Antibody variants against a Flammeovirga UPF0033 domain-containing protein

The target is a UPF0033 domain-containing protein from Flammeovirga: MESPELKKLDCSSLNCPMPIVKIAKAIKTMEIGEQVEVVATDPAFKADVEAWIRKTGHKMISFVEEGKSKTTVIEKTK

The starting antibody Fv, numbered sequentially along each chain, is: VH: QVQLVQSGAEVKKPGSSVKVSCKASGYSISDGYIEWVRQAPGQGLEWMGIIIPIIGETDYNQRFKGRVTITADESTSTAYMELSSLRSEDTAVYYCARYPIKSYLGLDLWGQGTLVTVSS VL: DIVMTQTPLSLSVTPGQPASISCRSSQSLLASDGRTYLHWYLQKPGQSPQLLIYEVSNRFSGVPDRFSGSGSGTDFTLKISRVEAEDVGVYYCMQDTSYPVTFGQGTKLEIK

Backbone model:
């Protein structure tokens, strides 16, 4: 049985708080336990997404920065 | 000039509901989260819940179990907290407070508080 | 729920003398992102709470440097190096690591 592909969101053209809006909308369409990979470039993204994760109770699997590019994987927990 | 301005004091009967407003002035409530905290006379602080106004997401303290509803109206930059089935134990000052975006701060801006008195 | 316990519950201090307030949590406040969301608030008589210290040790804008915070894990301390008359009120610690957000019981500071 093949694993489903990781859902991906490109937020690199968005300024905060708009990446959070896009993530929140995507998560509403997901099943509990599913993951989404998000790419963003706004310098405030890390602070915004970490606050949103803490306030909503979802799980941040990883956060990686390369230059201006910020990539995070988020798991829906509820 | 940045402030949260709440509606005025209310006196309510047991079993009724109250709706407290919280208007953001000098900034848009879409640029932060709004949390509600209450304080019974002579007592400490009790967290009630949160709204993320730009997406409409809410979460509530389980202690209130469906008695509290938090909403927001982005066009008027105003959040609301409604508490139903009021009891005398709900007599308290009700605060709204901001959790700002783009930071790791706690609640950095508080409304002036709204006294709700529940008595027969 | 994370229980926050403050000691002492009241404090009477001669002006110019130091004050120290302890806050203990029932479980670690270290979040998965490596940050500790422990904050201190002052509620002056007749006023709303106001932020003093965020993330254990960072002074909020406009807070005098006589206020300092320290600690880690489950044990935290707020210190006032020299108490002034405007410092009277009730001090609360608050954790924002885990929902529901919880506060300590408060420490009332009075001038002797």
């Amino acid at each position: 049985m093949e694993s489903p592909e990781l859902k991906k969101l490109d937020c690199s053209s968005l300024n905060c708080p708009m990446p959070i809006v896009k993530i929140a909308k995507a998560i509403k369409t997901m099943e509990i336990g599913e993951q989404v990979e998000v790419v963003a470039t706004d310098p405030a993204f890390k602070a915004d997404v970490e606050a949103w994760i803490r306030k909503t109770g979802h799980k941040m699997i990883s956060f990686v920065e390369e230059g201006k590019s910020k990539t995070t994987v988020i798991e829906k927990t509820k | 000039q940045v402030q949260l301005v709440q509606s005025g004091a209310e006196v309510k009967k047991p079993g009724s509901s109250v709706k407290v407003s919280c208007k953001a002035s000098g900034y848009s409530i879409s640029d932060g989260y709004i949390e509600w905290v209450r304080q019974a006379p002579g007592q400490g602080l009790e967290w009630m819940g949160i709204i993320i106004p730009i997406i409409g997401e809410t979460d509530y303290n389980q202690r209130f179990k469906g008695r509290v509803t938090i909403t927001a109206d982005e066009s008027t930059s105003t959040a609301y907290m409604e508490l139903s089935s009021l009891r005398s134990e709900d007599t308290a000052v009700y605060y709204c407070a901001r959790y700002p975006i783009k930071s790791y701060l706690g609640l950095d801006l508080w409304g002036q508080g709204t006294l709700v008195t529940v008595s027969s | 729920d994370i229980v926050m316990t403050q000691t002492p519950l009241s404090l009477s201090v001669t002006p110019g003398q130091p004050a120290s307030i302890s806050c203990r949590s029932s479980q670690s406040l270290l979040a998965s992102d490596g940050r500790t969301y422990l904050h201190w608030y002052l509620q002056k008589p007749g006023q709303s709470p106001q932020l003093l210290i965020y993330e254990v040790s960072n002074r909020f804008s406009g807070v005098p440097d006589r206020f300092s915070g320290s600690g880690s894990g489950t044990d935290f301390t707020l210190k006032i190096s020299r108490v002034e008359a405007e410092d009277v009120g009730v001090y609360y610690c608050m954790q924002d690591t885990s929902y529901p957000v919880t506060f300590g019981q408060g420490t009332k500071l009075e001038i002797k």

Nothing here is measured in a lab: every structure and effect is a computed prediction.

L:Y99I is highly favorable for predicted binding. (H: and L: mark the binder's heavy and light chains; target residues have no prefix.) In CDR-L3, both the tyrosine and the isoleucine rest against K55. A compact aliphatic side chain may fit the lysine's hydrocarbon stem better, though the contacts alone do not explain so large a gain. This variant becomes the baseline.

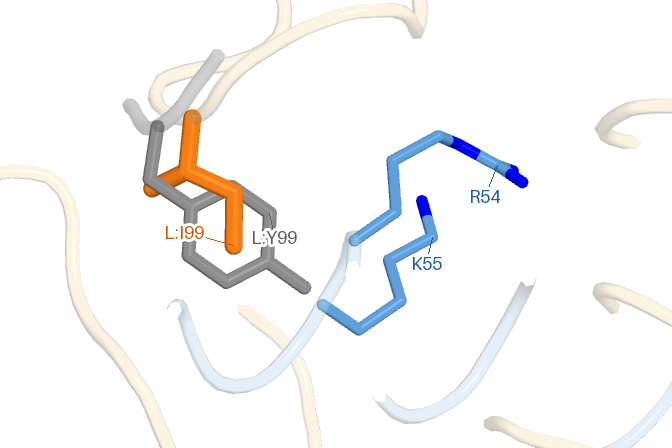
L:Y99I beside R54 and K55, with the old side chain gray, the new one orange and target residues blue. The close-ups each come from a single predicted structure, whose polar contacts are dashed; the description keeps to bonds found in a majority of the models.

With H:I55L introduced, predicted affinity holds about steady. The CDR-H2 isoleucine lies against V21 and A24 on a target helix, and leucine keeps both while also reaching W52. The extra contact brings no clear benefit, so the baseline keeps isoleucine.

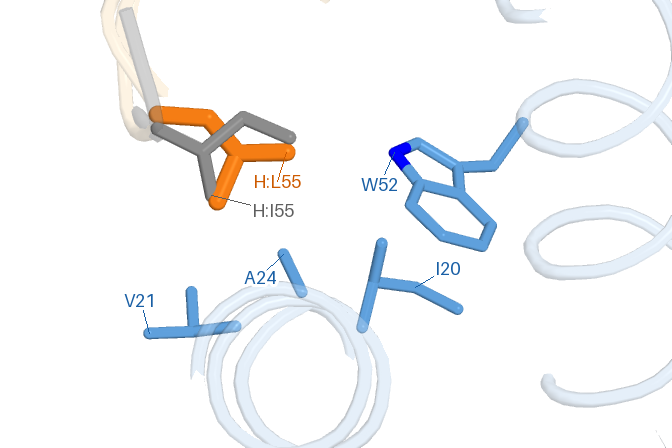
H:I55L with target residues I20, V21, A24 and W52.

The bottom line on L:Y37T is much poorer predicted binding. This CDR-L1 tyrosine lies against R54 and hydrogen-bonds to it. Threonine is probably too short to do either, but the variant cannot be placed reliably on the target, so its contacts are unknown. Tyrosine stays.

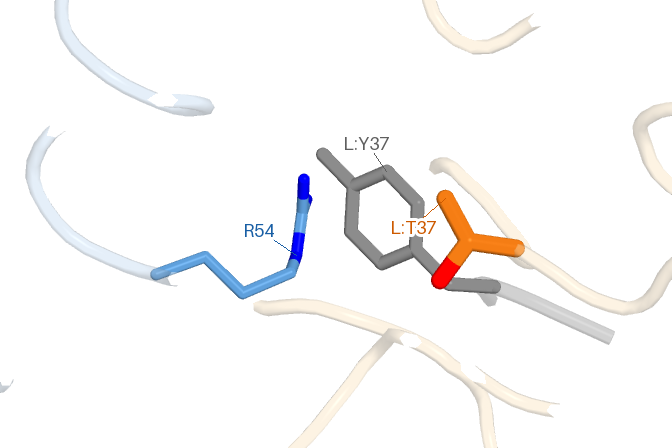
L:Y37T with target residue R54.

Carrying H:Y99F/L:D96T, the binder is predicted to be severely impaired relative to the baseline. H:Y99 in CDR-H3 touches A51 and K55 and hydrogen-bonds to R54, while L:D96 in CDR-L3 forms salt bridges with R54 and K55. Removing a hydroxyl and a negative charge plausibly leaves these basic residues short of partners. The modelled complex is uncertain, neither mutation can be blamed alone, and both are dropped.

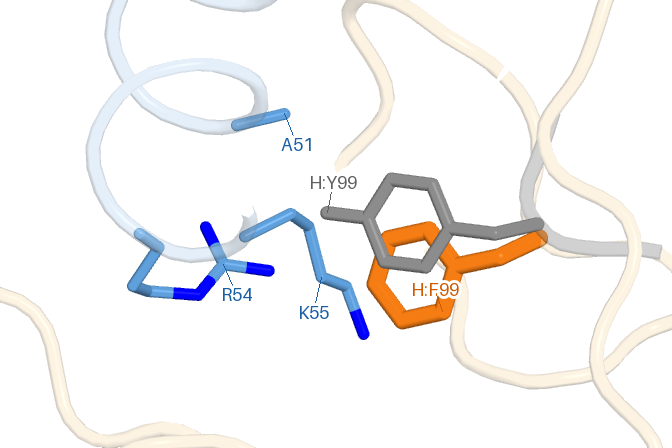
H:Y99F with A51, R54 and K55, the variant overlaid on the earlier design's pose.

The H:I55V/L:S98Q mutations boost predicted affinity. The smaller valine keeps the contacts with V21 and A24, and nearby H:E57 now settles against W52. Neither serine nor glutamine at L:98, in CDR-L3, makes a lasting target contact. CDR-H2 may sit more snugly, but the gain belongs to the pair, and both enter the baseline.

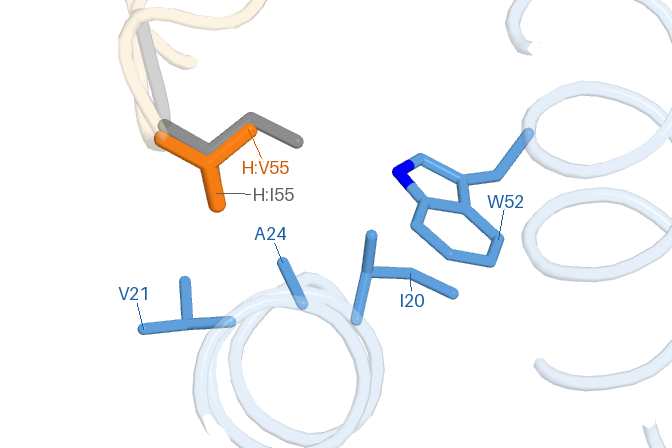
H:I55V with target residues I20, V21, A24 and W52.

With L:D33K, the binder is expected to hold the target far less firmly. The CDR-L1 aspartate sits against E50, so reversing its charge looks attractive on paper. The lysine, however, ends up against K46, exchanging one like-charge pairing for another. The binder shifts, losing the hydrogen bond from H:Y33 to the W52 backbone and the contacts of H:Y99 with A51 and H:I101 with P17. Aspartate is retained.

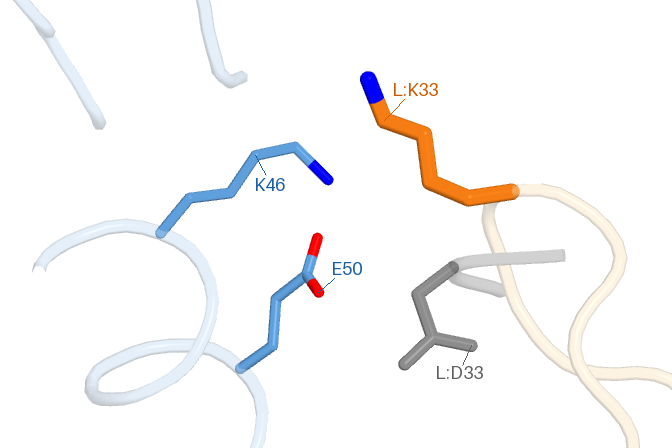
L:D33K with K46 and E50, the old binder overlaid on the new pose.

H:E35F is strongly unfavorable for predicted binding. The CDR-H1 glutamate forms a salt bridge with K55, which phenylalanine cannot do, and the ring may also crowd the lysine. No dependable model of the complex emerges to check this. The baseline is unchanged.

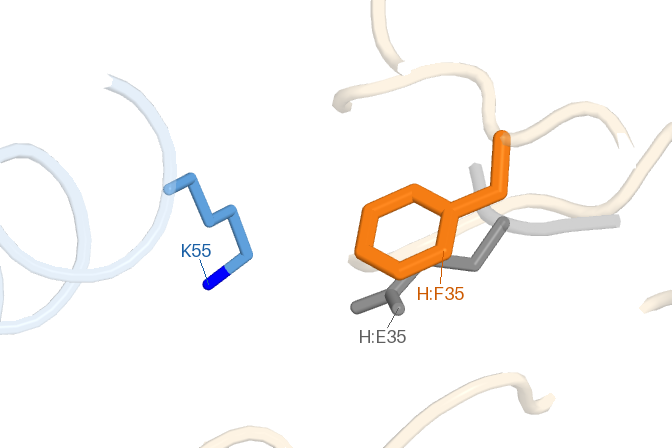
H:E35F with target residue K55.

With H:I54Y introduced, computed affinity stays roughly level. This CDR-H2 isoleucine touches P17 and V21, whereas tyrosine touches P17 and I20. Trading one nonpolar neighbor for another appears to be an even exchange, and the mutation is not carried forward.

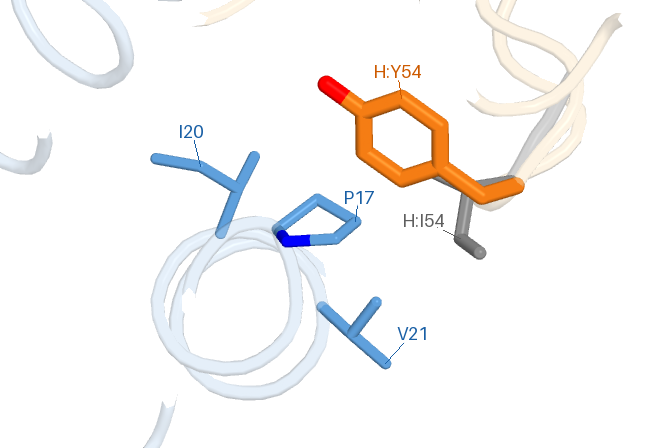
H:I54Y with target residues P17, I20 and V21.

For H:I101F, the bottom line is improved predicted binding. Isoleucine at this CDR-H3 position reaches only P17, while phenylalanine spans C16 and P17 in a target loop and D48 in a helix. The broad ring probably covers surface that the smaller side chain leaves open. It joins the baseline.

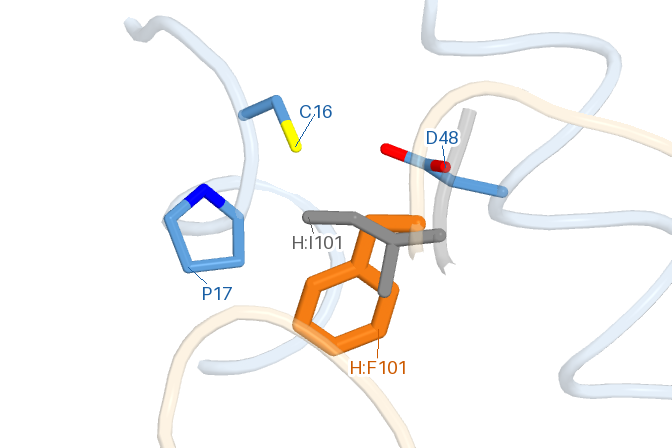
H:I101F with target residues C16, P17 and D48.

Carrying H:Y104R, the binder is essentially unchanged in predicted binding. The CDR-H3 tyrosine rests on A47 and hydrogen-bonds to its backbone and to E50. Arginine still rests on A47 and forms a salt bridge with E50, while L:R35 loses both its own bridge to E50 and its like-charge approach to K46. These changes may cancel out. The baseline keeps tyrosine.

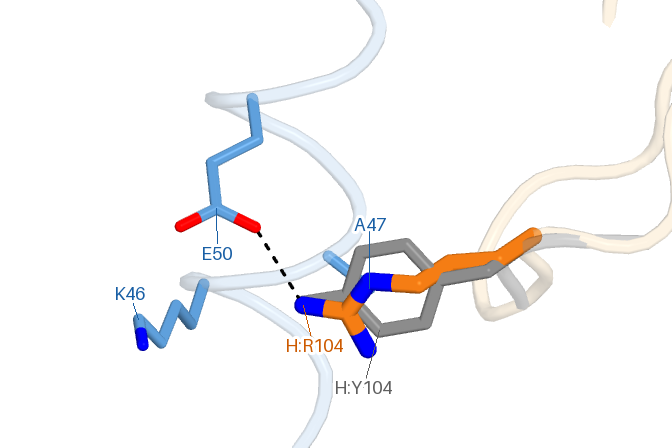
H:Y104R with target residues K46, A47 and E50.

The L:R35H/L:D96Y mutations badly compromise predicted affinity. In CDR-L1, histidine only grazes K46 and E50, giving up the arginine's salt bridge with E50. Tyrosine at L:96 keeps the backbone hydrogen bond to R54 and hydrogen-bonds to K55, but both of the aspartate's salt bridges disappear, as does the bond from H:Y33 to W52. Lost charge pairing is a likely cause, though each mutation's share is unknown. Neither is kept.

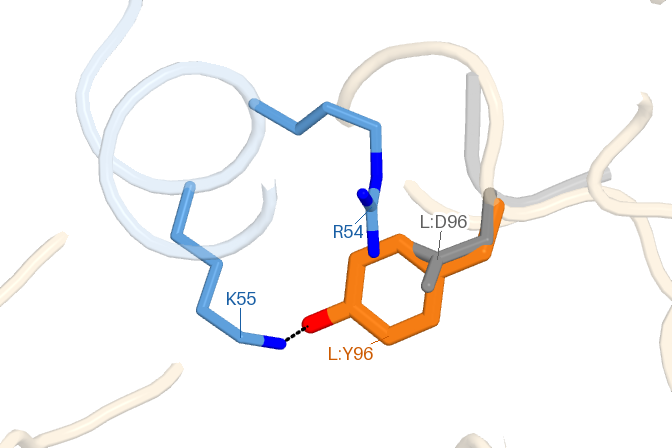
L:D96Y with target residues R54 and K55.

With H:S103T, the binder is predicted to hold the target about as firmly as before. Serine and threonine both just brush A47 from CDR-H3, so the added methyl group seems to have little to act on. Serine remains.

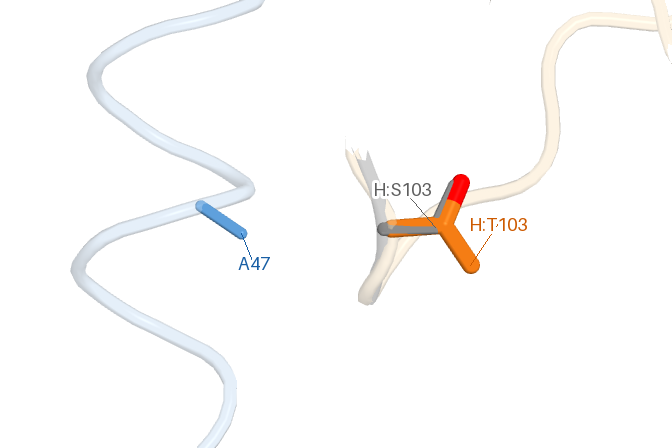
H:S103T with target residue A47.

H:F101K is very unfavorable for modelled binding. Where the ring covers C16, P17 and D48, lysine merely skims C16 and forms no salt bridge with D48. H:K102 comes away from C16 and A44, and H:Y99 from A51, although H:S103 now meets A51. This patch appears to prefer a broad nonpolar face to a flexible, charged chain, and phenylalanine stays.

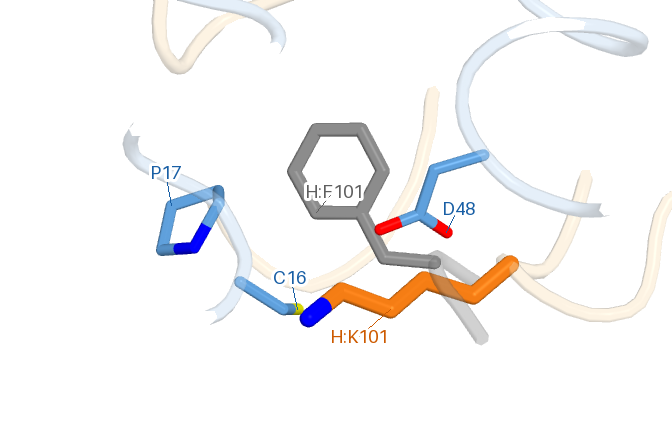
H:F101K with target residues C16, P17 and D48.

With H:Y99R/L:Y37W introduced, predicted affinity falls sharply. Both tyrosines hydrogen-bond to R54 in the baseline. Arginine would bring positive charge toward R54 and K55, and tryptophan is bulkier and lacks the hydroxyl. Either could be responsible, and the variant's placement is too uncertain to show new contacts. The pair is set aside.

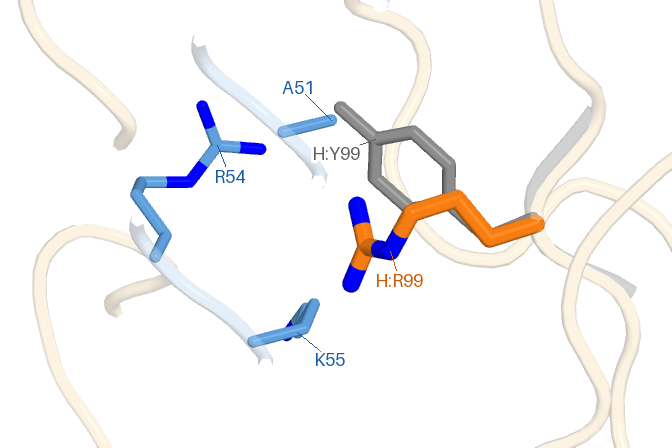
H:Y99R with target residues A51, R54 and K55.

The bottom line on H:I52L/H:D59Q is better predicted binding. Both positions lie in CDR-H2. H:52 stays at the margin, with leucine lightly touching I20 as well as W52. At H:59, a salt bridge with K78 gives way to glutamine resting on T56. The H:Y33 bond to the W52 backbone and the L:R35 bridge to E50 also go, so the contacts do not readily explain the gain. Both mutations enter the baseline.

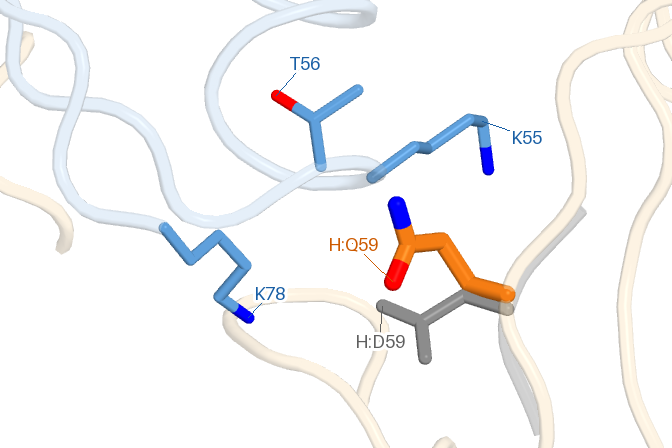
H:D59Q with target residues K55, T56 and K78.

Carrying H:Y104R/L:Y37F, the binder is impaired in predicted binding relative to that baseline. Phenylalanine still lies against R54 but cannot hydrogen-bond to it. Arginine stays on A47 and this time pairs with D48 instead of E50. H:F101 loses D48, H:K102 loses C16 and A44, and L:R35 approaches the like-charged R54, while H:V55 gains contacts with K25 and K28. Because H:Y104R alone is neutral on an earlier baseline, the missing L:Y37 hydroxyl is a suspect, but the arginine's new position could matter too. Neither mutation is kept.

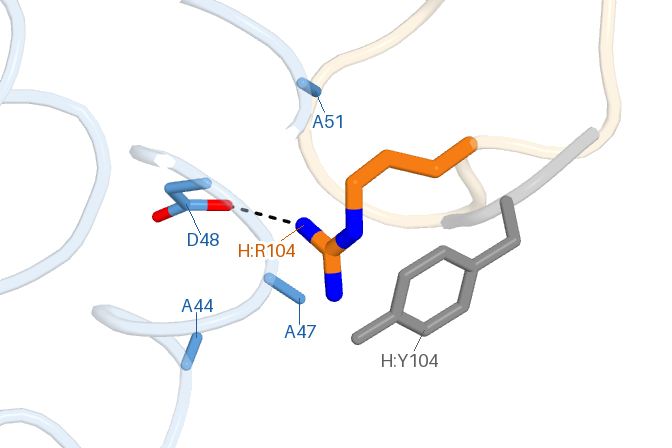
H:Y104R with A44, A47, D48 and A51, the old binder overlaid on the new pose.

The best design overall carries H:I52L/H:I55V/H:D59Q/H:I101F/L:S98Q/L:Y99I. It has a confidently modelled interface and is predicted to bind far better than the start. Its sequence is: VH: QVQLVQSGAEVKKPGSSVKVSCKASGYSISDGYIEWVRQAPGQGLEWMGIILPIVGETQYNQRFKGRVTITADESTSTAYMELSSLRSEDTAVYYCARYPFKSYLGLDLWGQGTLVTVSS VL: DIVMTQTPLSLSVTPGQPASISCRSSQSLLASDGRTYLHWYLQKPGQSPQLLIYEVSNRFSGVPDRFSGSGSGTDFTLKISRVEAEDVGVYYCMQDTQIPVTFGQGTKLEIK

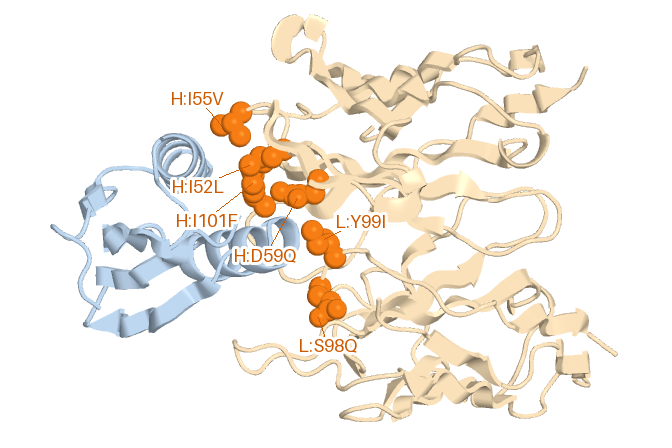
The whole final complex, with the target pale blue, the binder pale orange and side chains that differ from the start as orange spheres.

The predictions favor a binder that surrounds R54 and K55 with acids and tyrosines. H:E35 pairs with K55, L:D96 pairs with both, and L:Y37 and H:Y99 hydrogen-bond to R54. Every variant that alters one of these four fares worse, although only H:E35 and L:Y37 are tested alone. At L:99, against K55, isoleucine is much preferred to tyrosine.

Around C16, P17 and V21, the predictions favor nonpolar coverage: phenylalanine at H:101, and hydrophobic side chains at H:54 and H:55, where the exact shape seems less critical. Valine at H:55 with glutamine at L:98, and leucine at H:52 with glutamine at H:59, are supported only as pairs. H:103 tolerates threonine, and H:104 tolerates arginine as a single change. The changes to avoid are removing the partners of R54 and K55, putting lysine at H:101, and reversing the charge at L:33, where a lysine near E50 also has K46 to contend with.